Researcher: The target is a carrier domain-containing protein from Actinoalloteichus, with this sequence: MTGRLAVEETRVLTEVIAVIAAACPRVDPEIDEIIMSTNLREDLAIASVELINVVGRLKMRYDDDVDFLDLVVGFQQCDIEALTVGSLVEYIVSKLAQEKH

The starting design is an 83-residue minibinder: NNNKKKIRKIIMEMLILALILIPYLKEKKEKLKKKEGKEEEIKEAEEELEAIKKMLEEYKYFVKDDPELMEILESILEILNEN

Structure prediction before any mutation:
Amino acid sequence: MTGRLAVEETRVLTEVIAVIAAACPRVDPEIDEIIMSTNLREDLAIASVELINVVGRLKMRYDDDVDFLDLVVGFQQCDIEALTVGSLVEYIVSKLAQEKH
Amino acid sequence: NNNKKKIRKIIMEMLILALILIPYLKEKKEKLKKKEGKEEEIKEAEEELEAIKKMLEEYKYFVKDDPELMEILESILEILNEN
Repeated sequence: MTGRLAVEETRVLTEVIAVIAAACPRVDPEIDEIIMSTNLREDLAIASVELINVVGRLKMRYDDDVDFLDLVVGFQQCDIEALTVGSLVEYIVSKLAQEKH
Repeated sequence: NNNKKKIRKIIMEMLILALILIPYLKEKKEKLKKKEGKEEEIKEAEEELEAIKKMLEEYKYFVKDDPELMEILESILEILNEN
């Protein structure tokens, strides 16, 4: 990963952590160590309705710069229990790097 | 006007995720019923489905003036209430 992408990844990670803390009352980023490999369901105990709210809040924050439809549809093809904080961060960084948004 | 389109897109993506999660939770629940000693995990899946139902019912007030979103929301509730 280039230095520019690493800076963008760190910034997006910070924003995703803030969104998760806002949507999930039991998550405290000062106590819970939240990193790219942190599992949403196993490590943070995020319920399905909280995941829905996280995606909604991320869409609100990134607006037209990131379309979350492909991410959401992709959940049909992946194990939801395997989703990590990094899954969200990498998707967002990838979409922000694309010319068309 | 642009805020209304932005809010509509947010709600649509949230509804699509709910539509994906409901069958996933129902399938997880049915797989757990085939195993012994999984009563607590079944209860947790049922509670997650109920939480989604309550969220959708609350969203009815926010989408009542958008017939397309209301139709989608009610269709998701019908799927959720199927057994």

What does the site look like?

Modeller: It is mostly helical. The target offers a hydrophobic surface including Val49, Ile52, Val72, Phe75 and Ile80, with Arg41 and Glu81 toward one end and Lys59, Asp63, Asp64 and Asp67 toward the other. The binder lays its first helix along this surface, while its second reaches the target's Arg41, Ser48 and Val49. All structures and binding outcomes here are computed, with no measurements behind them.

Researcher: What does Leu17Met do in the binder's first helix?

Modeller: The modelled interaction stays about the same. Leu17 sits among the target's Leu51, Ile52, Val55, Val72 and Phe75, and methionine, also hydrophobic, reaches all but Val55. The starting design remains the parent sequence, which is replaced only when a candidate improves on it.

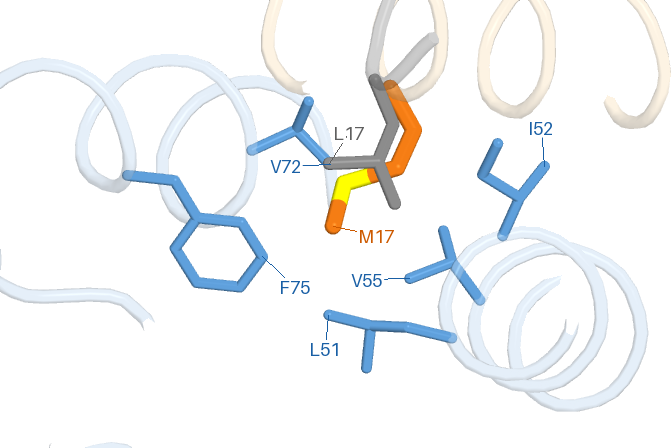
Leu17Met, with the old side chain gray, the new one orange, and target residues including Ile52, Val55 and Phe75 blue. The close-ups each come from a single predicted structure, whose polar contacts are dashed; the text counts only contacts that most of the models share.

Researcher: And Ile20Val, a turn further along?

Modeller: That candidate is expected to be a stronger binder and becomes the parent sequence. The shorter side chain keeps the target's Gln76 and trades Val72 for Phe75, which may let the helix settle more comfortably.

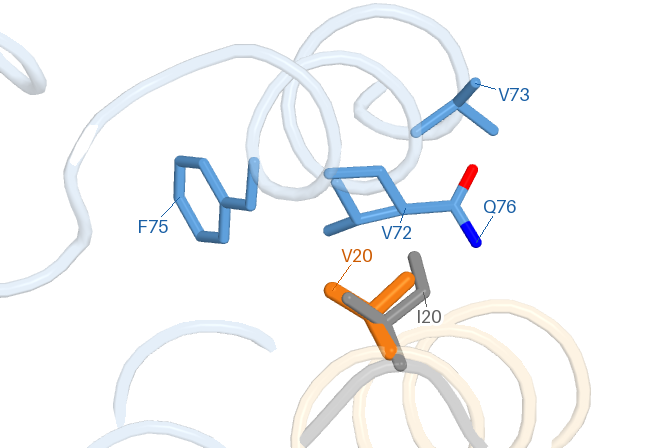
Ile20Val beside the target's Val72, Val73, Phe75 and Gln76.

Researcher: What about Leu21Val together with Lys28Leu?

Modeller: The pair is predicted to diminish binding sharply. In the parent sequence, Leu21 rests against the target's Ser48 and Ile52, and Lys28 forms a salt bridge with its Glu81. The candidate has no reliable bound arrangement. Reduced packing, lost charge or both could be responsible.

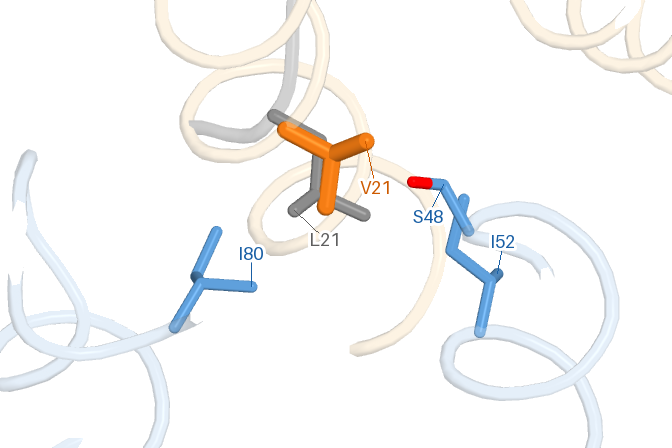
Leu21Val with the target's Ser48, Ile52 and Ile80.

Researcher: How does Lys28Ile fare alone?

Modeller: The modelled interaction gets weaker. Isoleucine only grazes the target's Glu81 and cannot form the salt bridge. That pairing seems to outweigh any repulsion between the lysine and the target's nearby Arg41.

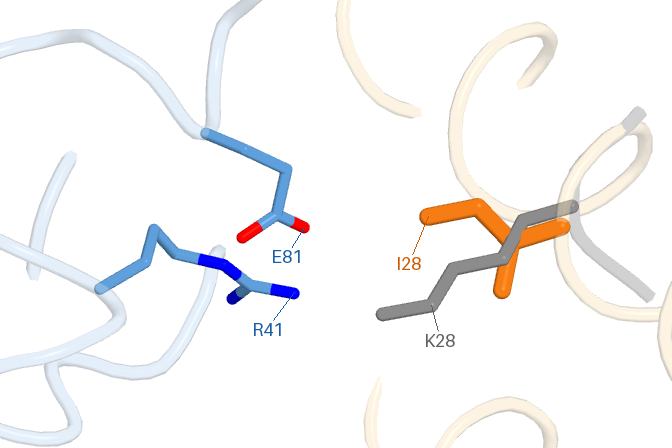
Lys28Ile near the target's Arg41 and Glu81.

Researcher: In the second helix, what happens with Glu48Val?

Modeller: This is expected to be a much weaker binder. Glu48 makes a salt bridge to the target's Arg41 and hydrogen bonds to both the backbone and side chain of its Ser48. Valine's side chain can do none of this, which may be why the binder's placement becomes uncertain.

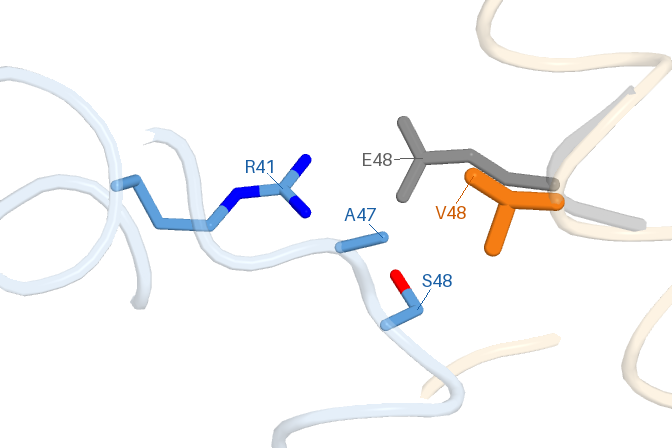
Glu48Val laid onto the parent sequence's pose, by the target's Arg41, Ala47 and Ser48.

Researcher: What about reversing a charge in the first helix with Glu13Arg?

Modeller: The modelled interaction gets far weaker. Glu13 lies against the target's Lys59, Phe68 and Leu69, forming a salt bridge with Lys59 while close to the negative Asp67. Arginine might suit Asp67, but it would put a bulky positive group beside Lys59, and no dependable complex emerges.

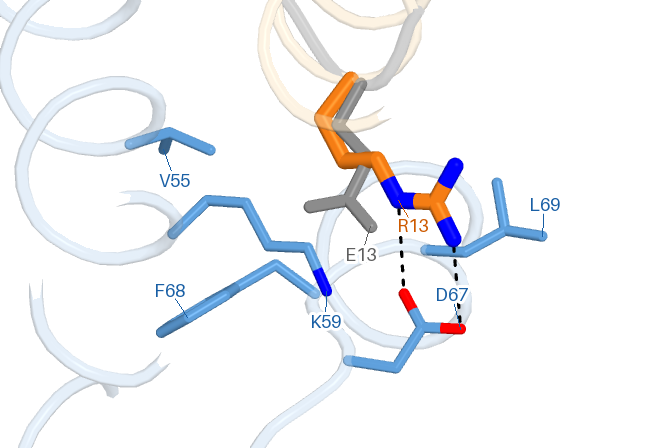
Glu13Arg among target residues including Lys59, Asp67 and Phe68.

Researcher: And Ile10Val combined with Ala51Gln?

Modeller: Together they are predicted to boost binding, and both enter the parent sequence. Val10 retains contact with the target's Gly56, Lys59 and Met60, and Gln51, in the second helix, still meets its Val49. Elsewhere, binder Glu13 gains a hydrogen bond to the backbone of target Phe68, and binder Met55 replaces binder Ile52 against target Val49. This suggests a small repositioning, though neither mutation can be credited alone.

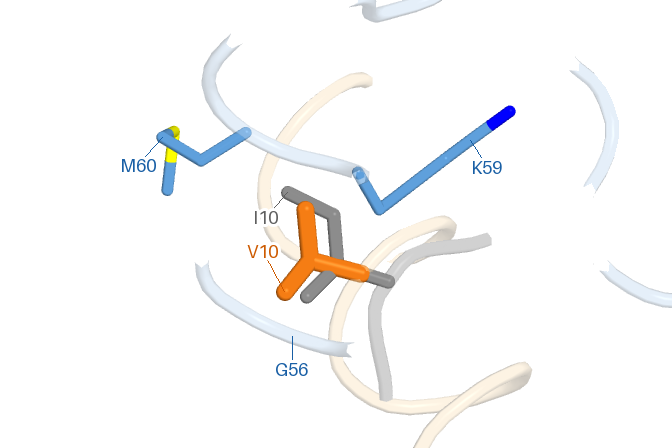
Ile10Val with the target's Gly56, Lys59 and Met60.

Researcher: What does Ala18Asn do?

Modeller: It is expected to make a much weaker binder. Either residue at this first-helix position only brushes the target's Ile52. The binder's own Ile52 shifts from target Ile52 to Val49, and its Val20 picks up target Val72, but these changes don't clearly explain so large a loss.

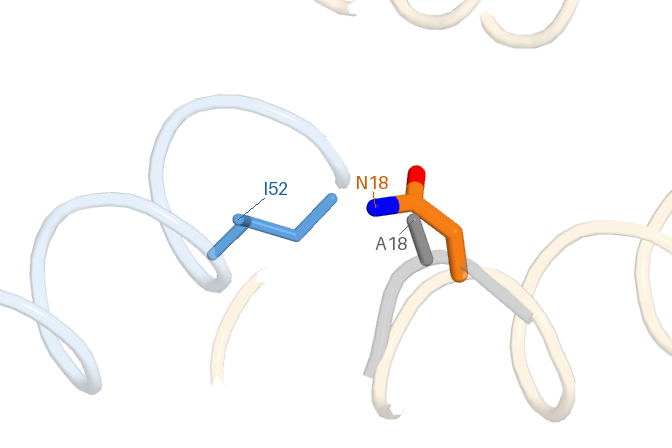
Ala18Asn next to the target's Ile52.

Researcher: How about Val10Tyr with Tyr24Asn?

Modeller: Binding is predicted to diminish greatly, with no trustworthy placement on the target. Tyrosine may be too large for Val10's space by the target's Gly56, Lys59 and Met60. Asparagine, meanwhile, may be too short to reproduce Tyr24's packing with target Ile80 and hydrogen bond to Glu81. The two effects can't be separated.

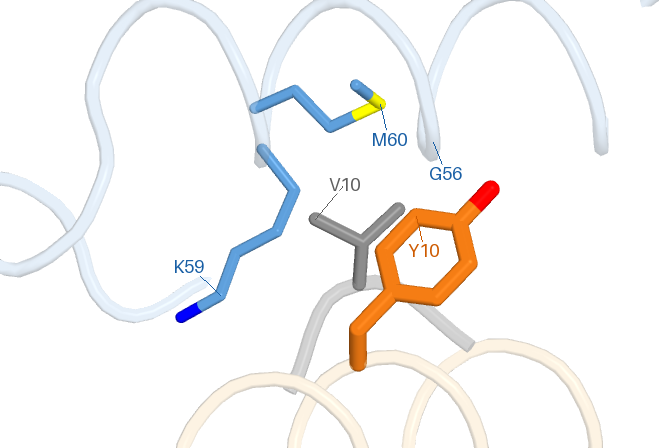
Val10Tyr beside the target's Gly56, Lys59 and Met60.

Researcher: And Lys6Tyr, near the start of the first helix?

Modeller: The modelled interaction gets much weaker. Lys6 touches the target's Met60 and Asp63 and hydrogen-bonds to the Met60 backbone. Tyrosine keeps only the Asp63 contact, perhaps because its rigid ring cannot follow the path of a flexible lysine.

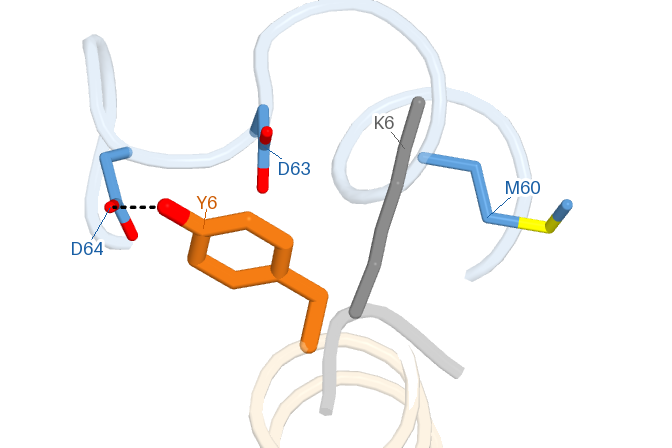
Lys6Tyr with the target's Met60, Asp63 and Asp64.

Researcher: What comes of Met14Ile?

Modeller: That candidate is expected to be a far weaker binder. Isoleucine still meets the target's Ile52 and Gly56, but binder Glu13 loses its hydrogen bond to target Phe68, and binder Leu17 loses target Leu51. Branching close to the backbone may nudge the helix away where methionine can lie flat.

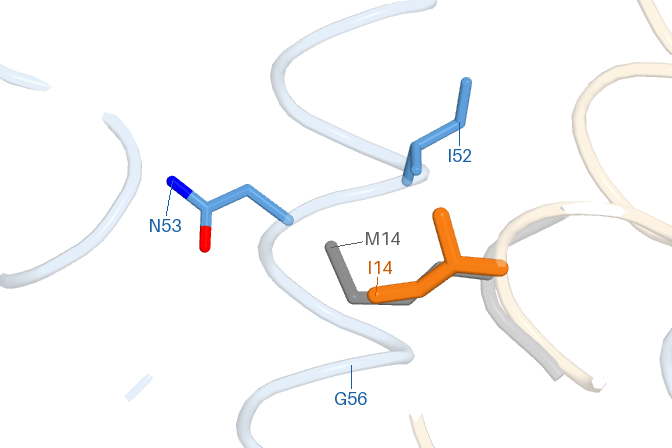
Met14Ile facing the target's Ile52, Asn53 and Gly56.

Researcher: Back at position 17, what about Leu17Gln?

Modeller: It is predicted to diminish binding severely, leaving the bound arrangement uncertain. Glutamine would bring a polar amide into the hydrophobic patch around the target's Leu51, Val55 and Phe75. Since the similarly shaped methionine is tolerated, polarity is the likely problem.

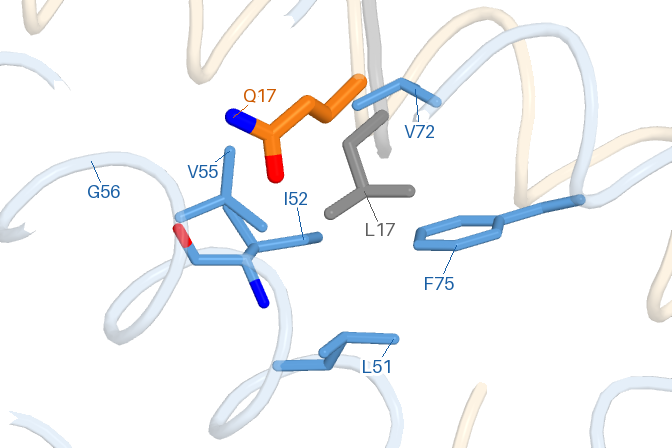
Leu17Gln among target residues including Leu51, Val55 and Phe75.

Researcher: How does Met55Tyr fare in the second helix?

Modeller: Here the modelled interaction gets far weaker. Both side chains lie against the target's Val49 and Ile52, so the contacts leave this unexplained. The ring may simply be too bulky.

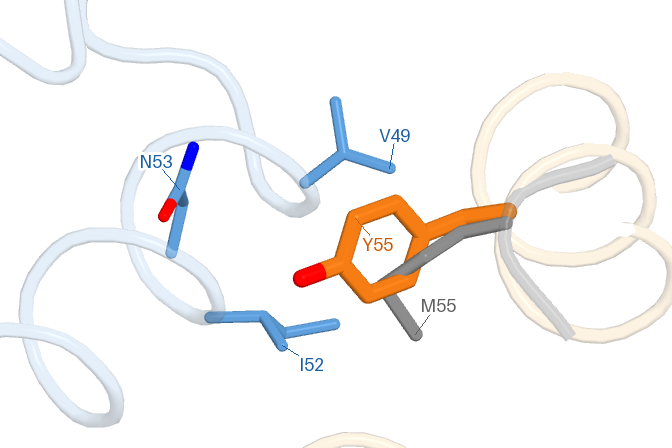
Met55Tyr by the target's Val49, Ile52 and Asn53.

Researcher: And Glu48Gln?

Modeller: A much weaker binder is expected, with no well-defined complex. Glutamine keeps glutamate's size but lacks the charge for target Arg41, and may accept hydrogen bonds from target Ser48 less well. Taken with Glu48Val, this points to a need for the carboxylate itself.

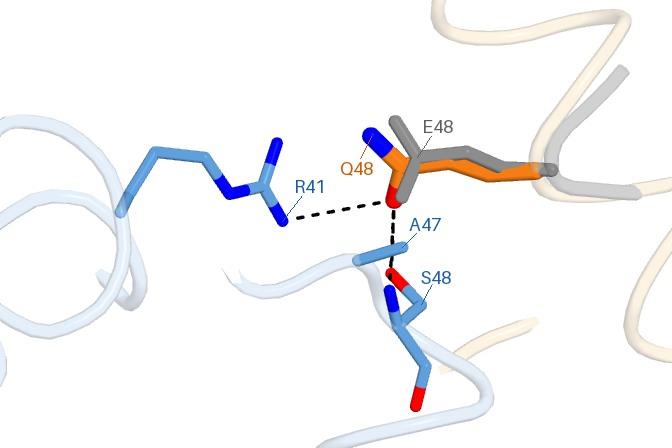
Glu48Gln with the target's Arg41, Ala47 and Ser48.

Researcher: What does Glu13Val do?

Modeller: It is predicted to boost binding greatly, and it joins the parent sequence. Valine gives up the salt bridge to target Lys59 and the hydrogen bond to Phe68, but nestles against both residues and adds target Leu69, which binder Ile16 releases. It also removes a negative charge near target Asp67. Given the arginine result, this spot seems to prefer a compact nonpolar group to either charge.

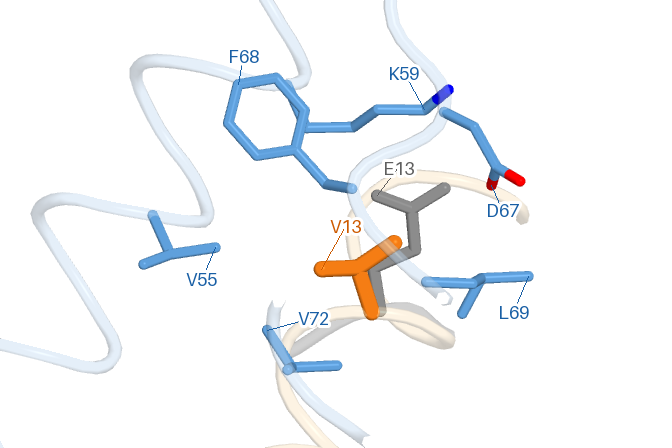
Glu13Val among target residues including Lys59, Asp67, Phe68 and Leu69.

Researcher: What about Lys9Arg, a turn earlier?

Modeller: Predicted binding is essentially unchanged, so Lys9 stays. The salt bridge moves from the target's Asp64 to Asp63, and arginine comes near its positive Lys59. One pairing apparently substitutes for the other.

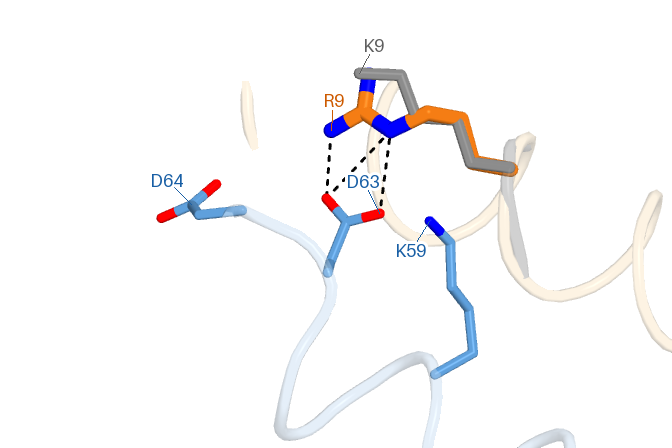
Lys9Arg near the target's Lys59, Asp63 and Asp64.

Researcher: And Arg8Ala, next to it?

Modeller: The modelled interaction holds about level, and the mutation is not kept. Neither residue makes lasting contact with the target.

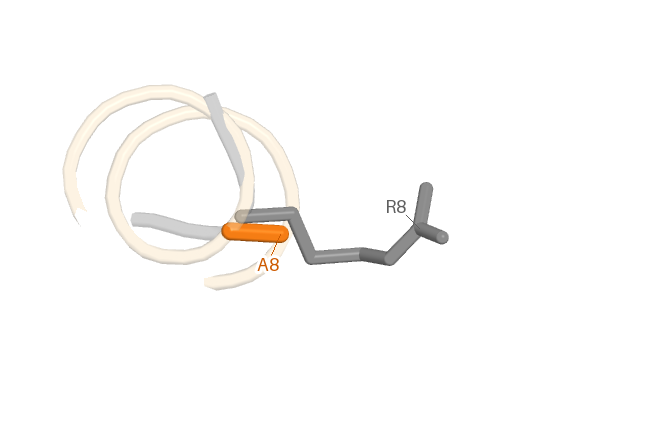
Arg8Ala, with no target residue close enough to be drawn.

Researcher: How about Leu73Ile in the third helix?

Modeller: This candidate is expected to bind about as well as the parent sequence, which stays as it is. The position is off the interface with either side chain.

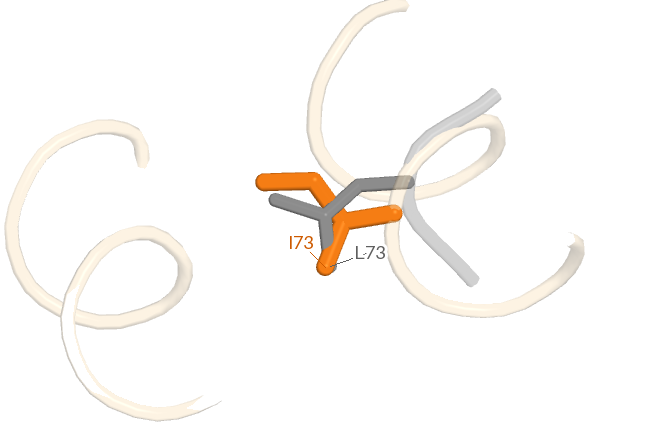
Leu73Ile, with no target residue near enough to show.

Researcher: What happens when Lys9Arg is paired with Met55Leu?

Modeller: Little change in binding is predicted, and neither is carried forward. Arg9 again switches to the target's Asp63, near Lys59, while Leu55 covers target Val49 and Ile52 as methionine does. Unlike tyrosine, leucine seems to fit there.

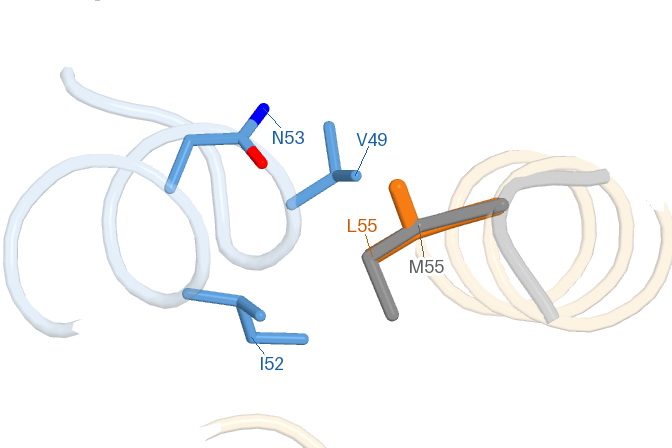
Met55Leu beside the target's Val49, Ile52 and Asn53.

Researcher: Which design comes out best overall?

Modeller: The one carrying Ile10Val, Glu13Val, Ile20Val and Ala51Gln. Its interface is modelled with confidence, and it is expected to be a far stronger binder than the starting design. Its sequence is: NNNKKKIRKVIMVMLILALVLIPYLKEKKEKLKKKEGKEEEIKEAEEELEQIKKMLEEYKYFVKDDPELMEILESILEILNEN

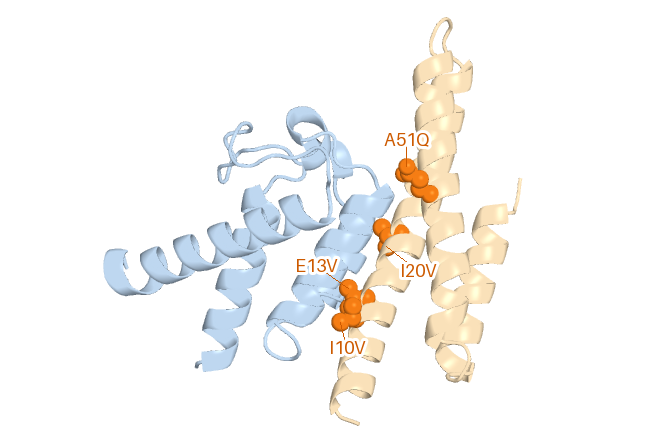
The whole final complex, with the target pale blue, the binder pale orange and the side chains that differ from the start as orange spheres.

Researcher: So what does this target want from a binder?

Modeller: The predictions favor a closely fitted nonpolar face on the binder's first helix: valine at 13 and 20, flexible methionine at 14, and leucine or methionine at 17. Val10 is favored together with Gln51. Leu21 and Tyr24 extend the face to the target's Ile80, though their individual importance is unresolved. On the second helix, methionine or leucine at 55 covers the target's Val49 and Ile52.

Around that core, they favor charged binder residues: Glu48 for the target's Arg41 and Ser48, Lys28 for its Glu81, Lys6 by its Met60 and Asp63, and lysine or arginine at 9 for its loop aspartates. They argue against neutralizing 48 or 28, charge at 13, polar amides at 17 or 18, isoleucine at 14, and tyrosine at 6 or 55.